# Edits to a minibinder against a bacterial SCP2 protein

The target is a bacterial SCP2 sterol-binding domain-containing protein.

Target sequence: MSTPKDIFETRIANKTANADLQKKINAVFRFDLSGPQGGTWIVDFKPGTAGVRQAPEQAQCTVGLTDTDFLAMLDGQMDPTRAFMSGKIKVTGEMMLAMKLGQLFQ

Starting binder sequence: SKKRKEAIAFLLFFIYMIISHYVKNYKKKAKKENGKKVTKKELKKEVIKELDELERLLLRNKKTREEAKEAVKFYKENADELVDFLYDGDDDDD

A model of the two together, with the target as the first chain:
Amino acid sequence: MSTPKDIFETRIANKTANADLQKKINAVFRFDLSGPQGGTWIVDFKPGTAGVRQAPEQAQCTVGLTDTDFLAMLDGQMDPTRAFMSGKIKVTGEMMLAMKLGQLFQ
Amino acid sequence: SKKRKEAIAFLLFFIYMIISHYVKNYKKKAKKENGKKVTKKELKKEVIKELDELERLLLRNKKTREEAKEAVKFYKENADELVDFLYDGDDDDD
């Protein structure tokens, strides 16, 4: 029953408030979600500006995916192969940031 | 090239999600069967083992073979950081 908006504003926002994660990640991510519950979210792990906001800002690492794929990956029990076989997931950014992106789905 | 860099970034994210799922299940099994918390050293060994297995499967695709090699090499070179994320991640969700 959770929506992407709910997930960003609670679970992910809580992660951005974690000082240890801010130090380890120290970067800004952009999520472009398609679908009826889609939107653009900025996930900011930089100390001083950390937080989640729904805005079309540029980011160091950007991921595009459907709202349903986003929710499936956040479940923690989803089949990653099925999600990635959809062919709709696009990731851009430096290799270290692409690695750190996965932490958000823990 | 741009297309190559995007393929590598996608593979890094893809591999992370598979390894994360594997590690989560591994930790649950170890806790249930032995009552012990997995050490970082033990977890690193399991991560390297799974990375090798996944690399073998990914190399079957000739068109993305080199990108897969580079993505796995990156994770092996940064294995301590990868393990740090995977080791600490369980405390956040459970």

All structures and outcomes here are computed predictions, not laboratory measurements.

## 1. Positions 14 and 81

The first mutant changes the binder's F to L at position 14 and E to D at position 81. F14, in helix 1, rests on target F84. E81, in helix 3, touches target M96 and M99 and forms a salt bridge with target K100.

In the prediction, this mutant behaves as a severely compromised binder, so the starting design stays. No reliable pose emerges. The smaller side chains may fail to reach their partners, though neither edit is tested alone.

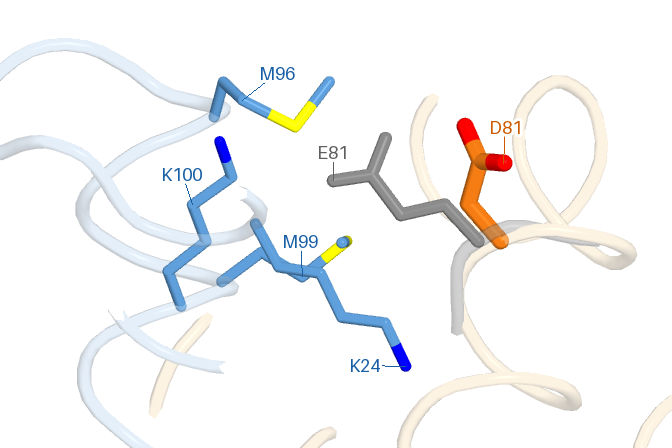
E to D at position 81, overlaid on the earlier pose, with the old side chain gray, the new one orange and target K24, M96, M99 and K100 blue. Here and below, any dashes link polar atoms that lie close in one sampled model; the discussion ignores those that don't recur across predictions.

## 2. Positions 16 and 81

The edits are Y to F at position 16 and E to K at position 81. Y16, in helix 1, lies against target G102, Q103 and Q106, hydrogen bonding to the last, while E81 pairs with target K100.

Set against the starting design, the mutant's predicted binding is far inferior, and it is dropped. Its placement on the target is uncertain. Losing the tyrosine hydroxyl and bringing a positive charge near target K100 could both contribute.

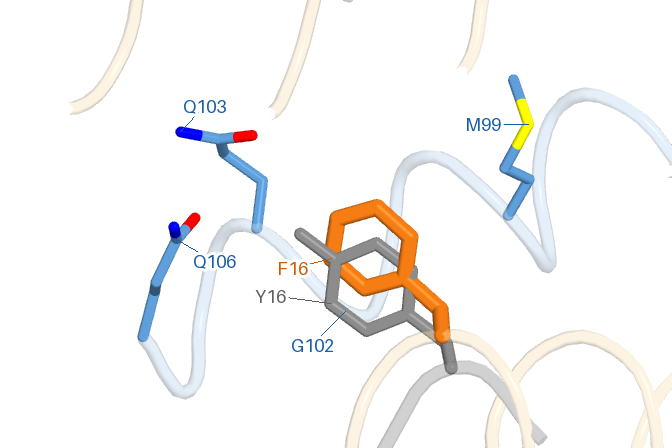
Y to F at position 16, with target M99, G102, Q103 and Q106.

## 3. Position 64

The edit is T to I at position 64, a loop site with no consistent target contact.

Given this edit, the mutant is expected to roughly equal the starting design in binding, and it is not kept. I64 reaches target F84, and binder F14 picks up target M78, but this extra nonpolar contact apparently adds little.

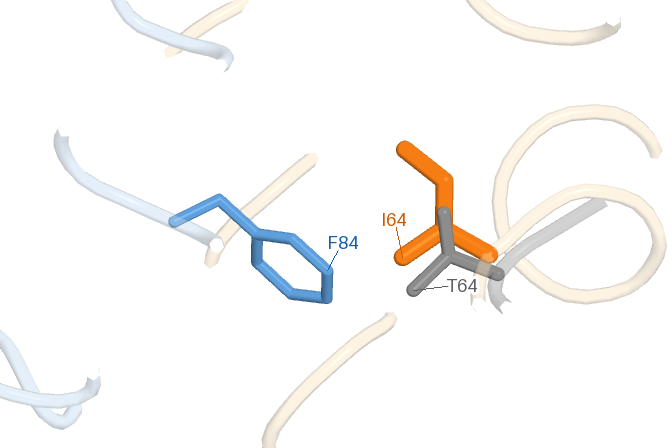
T to I at position 64 beside target F84, with the old binder overlaid on the new pose.

## 4. Positions 10 and 90

This mutant combines F to L at position 10 with D to N at position 90. F10, in helix 1, sits against target F84 and I89, whereas loop residue D90 has no steady partner.

It is modelled as an improved binder and becomes the best design so far. L10 touches the same two residues and N90 remains free, so the contacts do not explain the gain. An easier fit for leucine or the removal of a negative charge might be responsible.

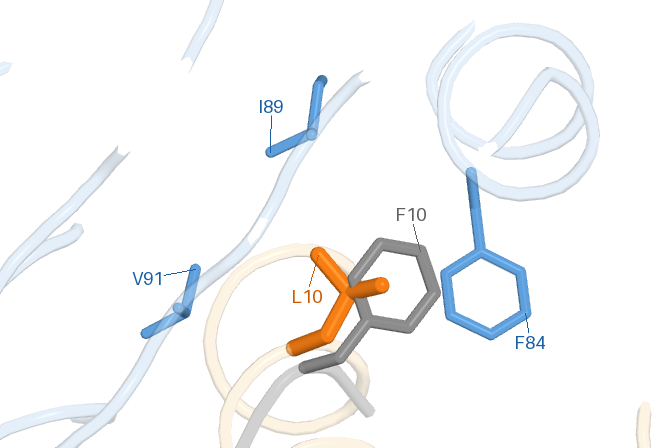
F to L at position 10, with target F84, I89 and V91.

## 5. Positions 13 and 75

The edits are F to I at position 13 and Y to F at position 75. F13, in helix 1, nestles among target M73, V91, L101, G102 and F105. Y75, in helix 3, touches target M99.

Compared with the best design so far, computed binding is far inferior, and neither edit is kept. The mutant cannot be placed reliably. Isoleucine probably underfills the hydrophobic pocket, although the hydroxyl lost at position 75 may also matter.

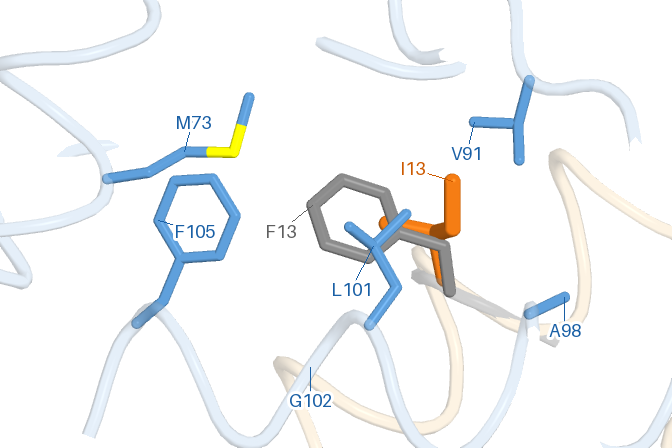
F to I at position 13, overlaid on the earlier pose, with target M73, V91, L101 and F105.

## 6. Position 21

The edit is H to R at position 21, in helix 1, where histidine makes no lasting target contact.

With this edit, the mutant is expected to surpass the best design so far in binding, and R21 is carried forward. It only grazes target G76, M78, D79 and P80. The likely benefit is electrostatic, since arginine is longer than histidine and carries a dependable positive charge toward target D79.

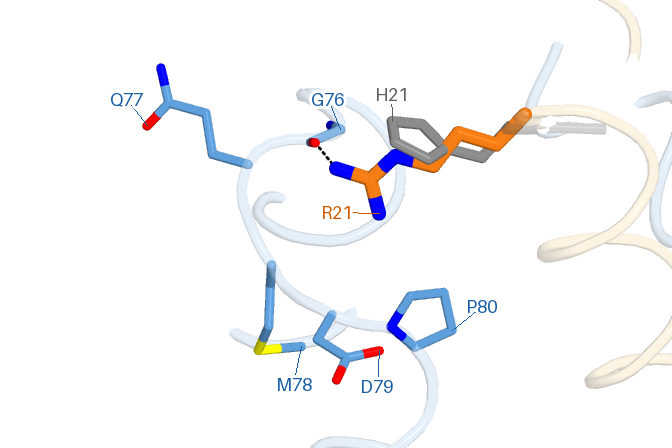
H to R at position 21, with target G76, M78, D79 and P80.

## 7. Position 13

The edit is F to H at position 13. In the best design so far, F13 is surrounded by target M73, I89, V91, L101, G102 and F105.

The mutant is predicted to be a badly compromised binder and is discarded. No dependable pose is found. This single edit suggests that a ring is not enough: histidine is smaller and more polar, and costly to bury among nonpolar side chains.

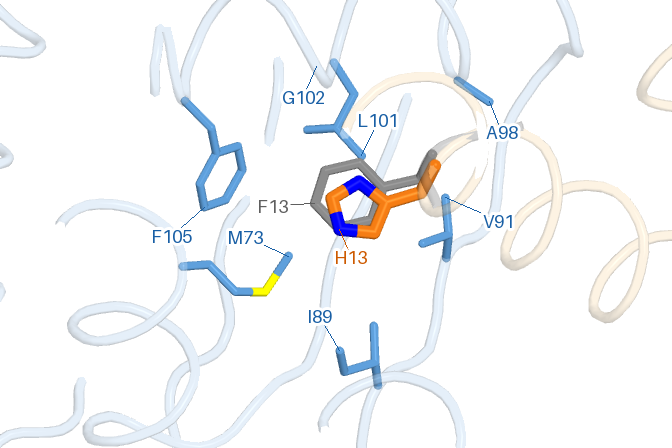
F to H at position 13, overlaid on the earlier pose, with target M73, I89, V91, L101 and F105.

## 8. Positions 10 and 16

This mutant has L to Y at position 10 and Y to T at position 16. L10 touches target F84 and I89. Y16 spans target M99, G102, Q103 and Q106, hydrogen bonding to both glutamines.

Its predicted binding is inferior to that of the best design so far, which stays. Y10 adds hydrogen bonds to the backbone of target A83 and F84. T16 bonds to the backbone of target M99 but to neither glutamine. The new bonds may not repay the lost reach of Y16.

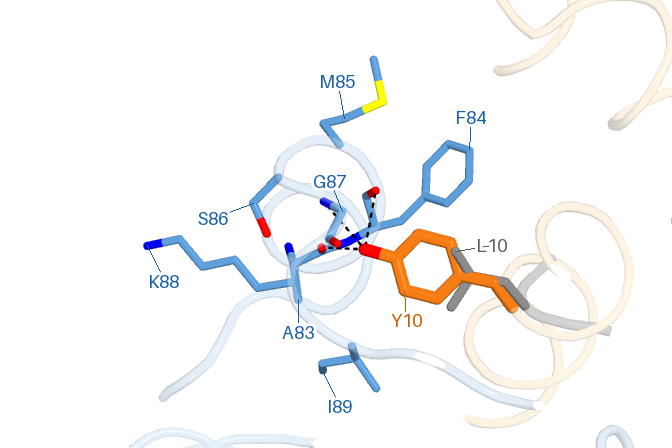
L to Y at position 10, with target A83, F84 and I89.

## 9. Position 85

The edit is F to R at position 85, in helix 3, where the ring lies among target K24, I25, M99, K100 and Q103.

Given this edit, the mutant is expected to fall far short of the best design so far in binding, and it is dropped. R85 hydrogen bonds to target Q103 and the backbone of target K24. However, it sits close to target K100, which loses its salt bridge with binder E81. Charge repulsion and lost aromatic packing probably outweigh the new bonds.

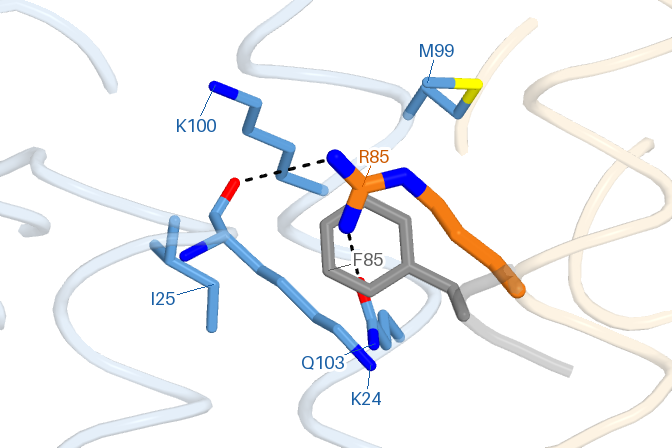
F to R at position 85, with target K24, I25, M99, K100 and Q103.

## 10. Positions 12 and 82

The edits are L to I at position 12 and L to A at position 82. L12, in helix 1, contacts target M95 and A98, and L82, in helix 3, contacts target M99.

In the prediction, the mutant behaves as a greatly improved binder, and both edits are carried forward. I12 keeps the old contacts and adds target M99, which binder A82 now only brushes and binder E81 no longer touches. That methionine may settle better between the two helices, but neither edit can be credited alone.

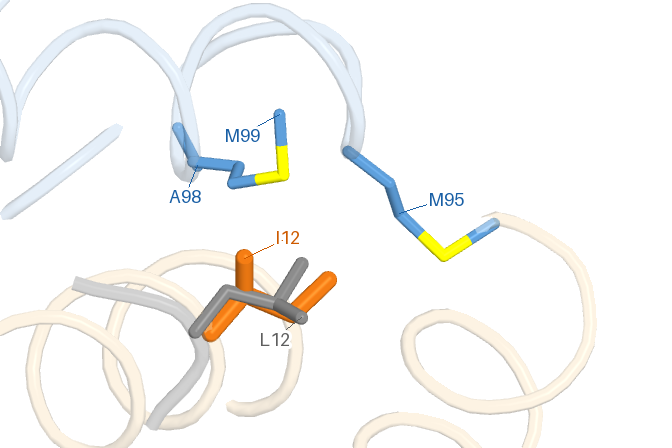
L to I at position 12, with target M95, A98 and M99.

## 11. Positions 85 and 88

This mutant pairs F to L at position 85 with D to Y at position 88, both in helix 3. F85 touches target K24, I25, M99, K100 and Q103. D88 forms a salt bridge with target K24 but lies near the like-charged target D20.

Against the best design so far, computed binding is about the same, and the edits are not adopted. L85 lets go of target K24 and I25, while Y88 covers target D20, L21 and K24 and hydrogen bonds to target N18. Gains and losses plausibly cancel.

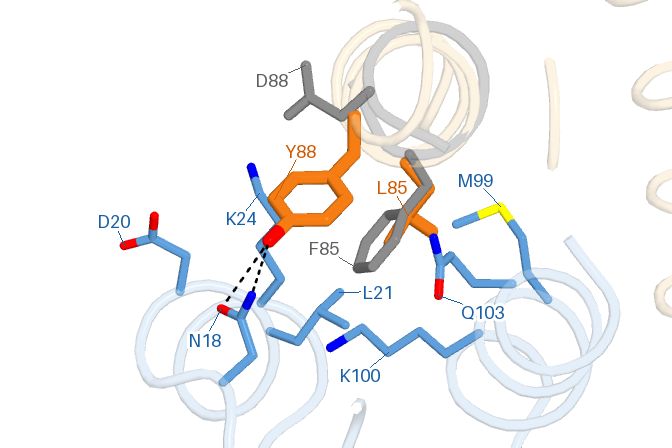
F to L at position 85 and D to Y at position 88, with target N18, D20, K24, M99 and K100.

## 12. Positions 10 and 75

The edits are L to W at position 10 and Y to F at position 75. L10 rests on target F84 and I89, and Y75 on target M99.

The mutant is expected to bind far less well than the best design so far and is set aside. W10 spreads onto target M73, M78, P80 and V91, and F75 retains target M99. Elsewhere, binder F85 loses target M99 and K100. The bulky tryptophan may shift the binder, although the edit at position 75 also appears in mutant 5 and could share the blame.

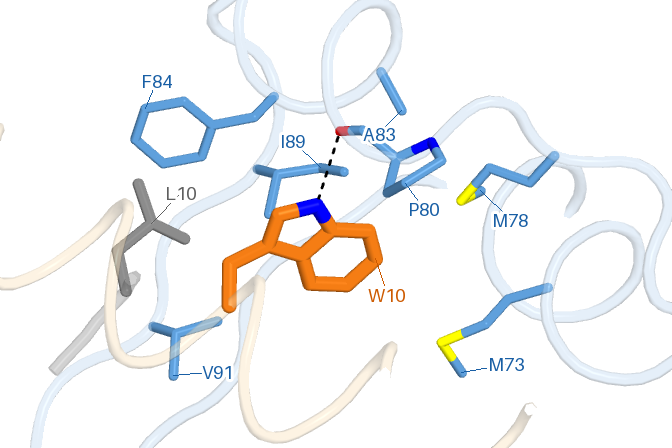
L to W at position 10, with target M73, M78, P80, F84, I89 and V91.

## 13. Positions 10 and 75

Here the edits are L to V at position 10 and Y to I at position 75, again replacing the leucine on target F84 and I89 and the tyrosine on target M99.

The mutant is modelled as a compromised binder and is not kept. I75 still meets target M99, but V10 leaves target F84 and touches target A83, I89, K90 and V91. Binder Y16 loses its hydrogen bond to target Q106, suggesting that helix 1 sits less favorably.

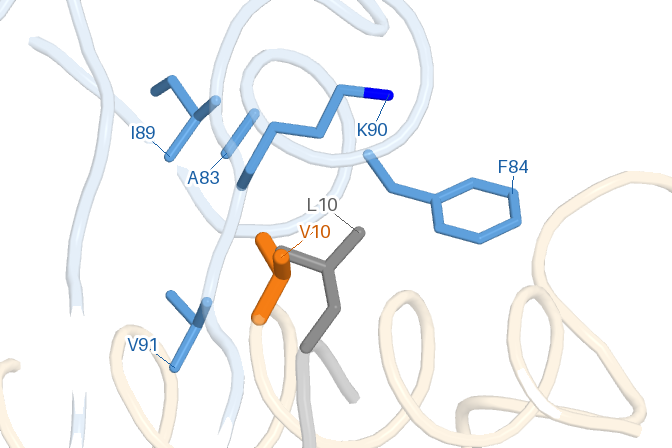
L to V at position 10, with target A83, F84, I89, K90 and V91.

## 14. Positions 8 and 81

This mutant carries I to W at position 8 and E to F at position 81. I8, in helix 1, touches target M95, and E81 now touches only target M96.

Set against the best design so far, its predicted binding is inferior, and it is dropped. W8 finds no new partner. F81 extends to target M99 and K100, while binder F85 loses target M99, so the two phenylalanines may compete for one surface.

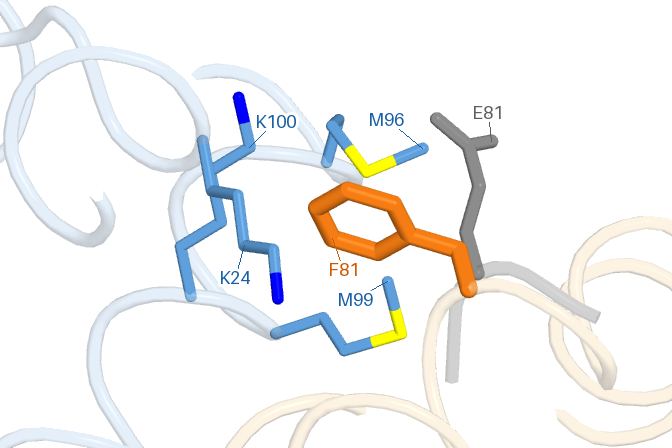
E to F at position 81, with target K24, M96, M99 and K100.

## 15. Positions 75 and 86

The edits, both in helix 3, are Y to A at position 75 and L to R at position 86. Y75 leans on target M99, and L86 just reaches target Q106.

Given these edits, binding is expected to fall short of the best design so far, which is retained. A75 has no steady contact. R86 hydrogen bonds to the backbone of target Q103 and Q106, but binder Y16 and S20 lose their bonds to the latter. Arginine may merely displace existing bonds while alanine gives up packing.

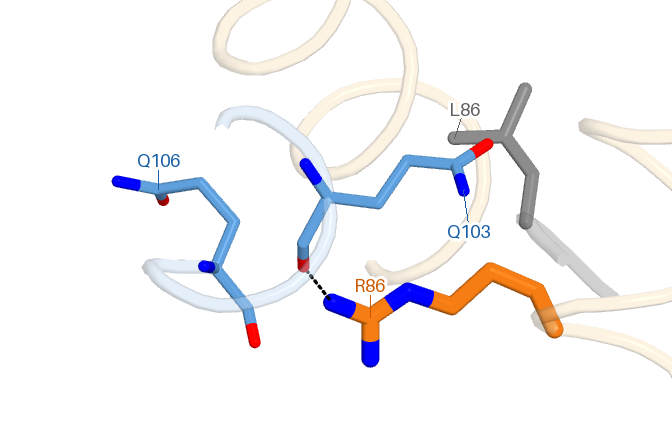
L to R at position 86 beside target Q103 and Q106, with the old binder overlaid on the new pose.

## 16. Positions 10 and 74

This mutant has L to M at position 10 and F to L at position 74. L10 contacts target F84 and I89, while F74, in helix 3, covers target M95, M96 and M99.

It is predicted to be a severely compromised binder and is discarded. M10 touches only target V91, and L74 scarcely reaches target M95 and M96. Thinner packing at both sites is the likely cause, as aromatic rings generally pair well with methionine.

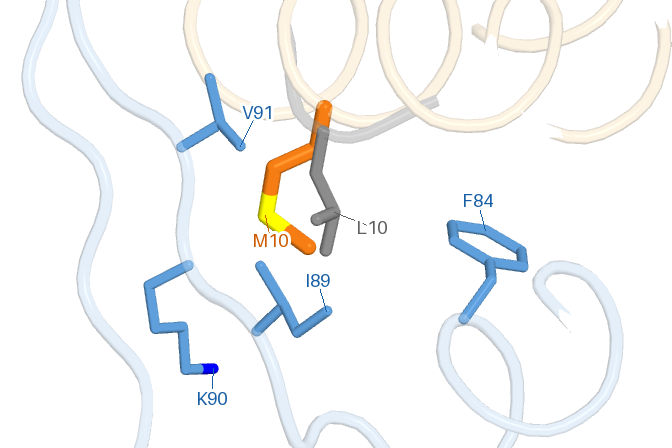
L to M at position 10, with target F84, I89, K90 and V91.

## 17. Positions 6 and 78

The edits are E to N at position 6 and N to D at position 78. E6, in helix 1, touches target T92, and N78, in helix 3, touches target M96.

Computed binding is far inferior to that of the best design so far, and neither edit is kept. Both residues keep their partners, so the contacts explain little. One possibility is the cost of placing a charged aspartate against methionine.

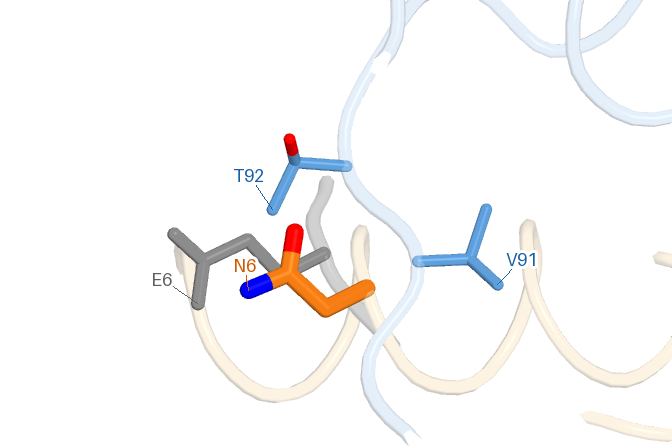
E to N at position 6, with target V91 and T92.

## 18. Position 18

The edit is I to V at position 18, in helix 1, where isoleucine rests on target P80.

The mutant is expected to roughly equal the best design so far in binding and is not adopted. V18 keeps the same contact, so the extra methyl group of isoleucine seems dispensable.

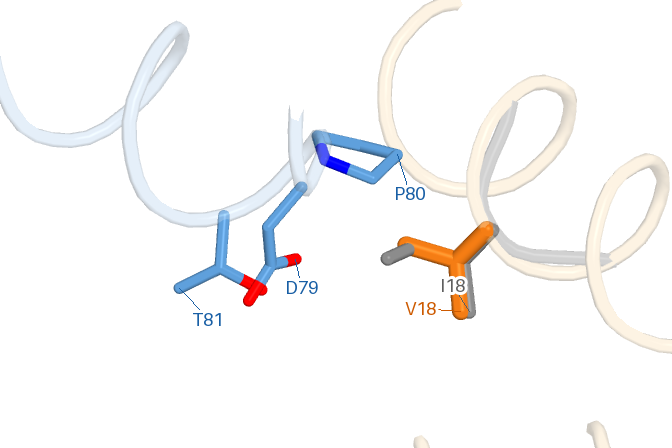
I to V at position 18, with target D79, P80 and T81.

## The final design and what the predictions favor

The overall best is mutant 10, predicted to bind far better than the starting design. It carries F to L at position 10, L to I at position 12, H to R at position 21, L to A at position 82 and D to N at position 90.

Final binder sequence: SKKRKEAIALLIFFIYMIISRYVKNYKKKAKKENGKKVTKKELKKEVIKELDELERLLLRNKKTREEAKEAVKFYKENADEAVDFLYDGNDDDD

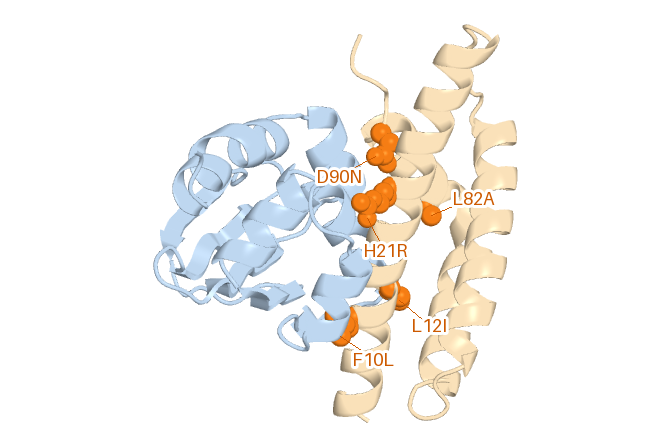
The final complex, with the target pale blue, the binder pale orange and side chains that differ from the start as orange spheres.

The predictions favor a closely fitted hydrophobic face on helices 1 and 3. Binder F13 fills the pocket lined by target M73, V91, L101 and F105. Leucine is the preferred residue at position 10, beside target F84 and I89, though every edit there comes with another. Around target M95, M96 and M99, the favored combination is binder I12 with a small A82 and aromatic F74 and Y75.

At the edges, the predictions favor Y16 hydrogen bonding to target Q106, a nonpolar side chain at position 85, and R21, which forms a salt bridge with target D79 in the final model. Positions 18 and 64 tolerate the edits tried.

They disfavor a smaller or polar residue at position 13, positive charge near target K100, and edits that gain hydrogen bonds or bulk at the expense of existing packing.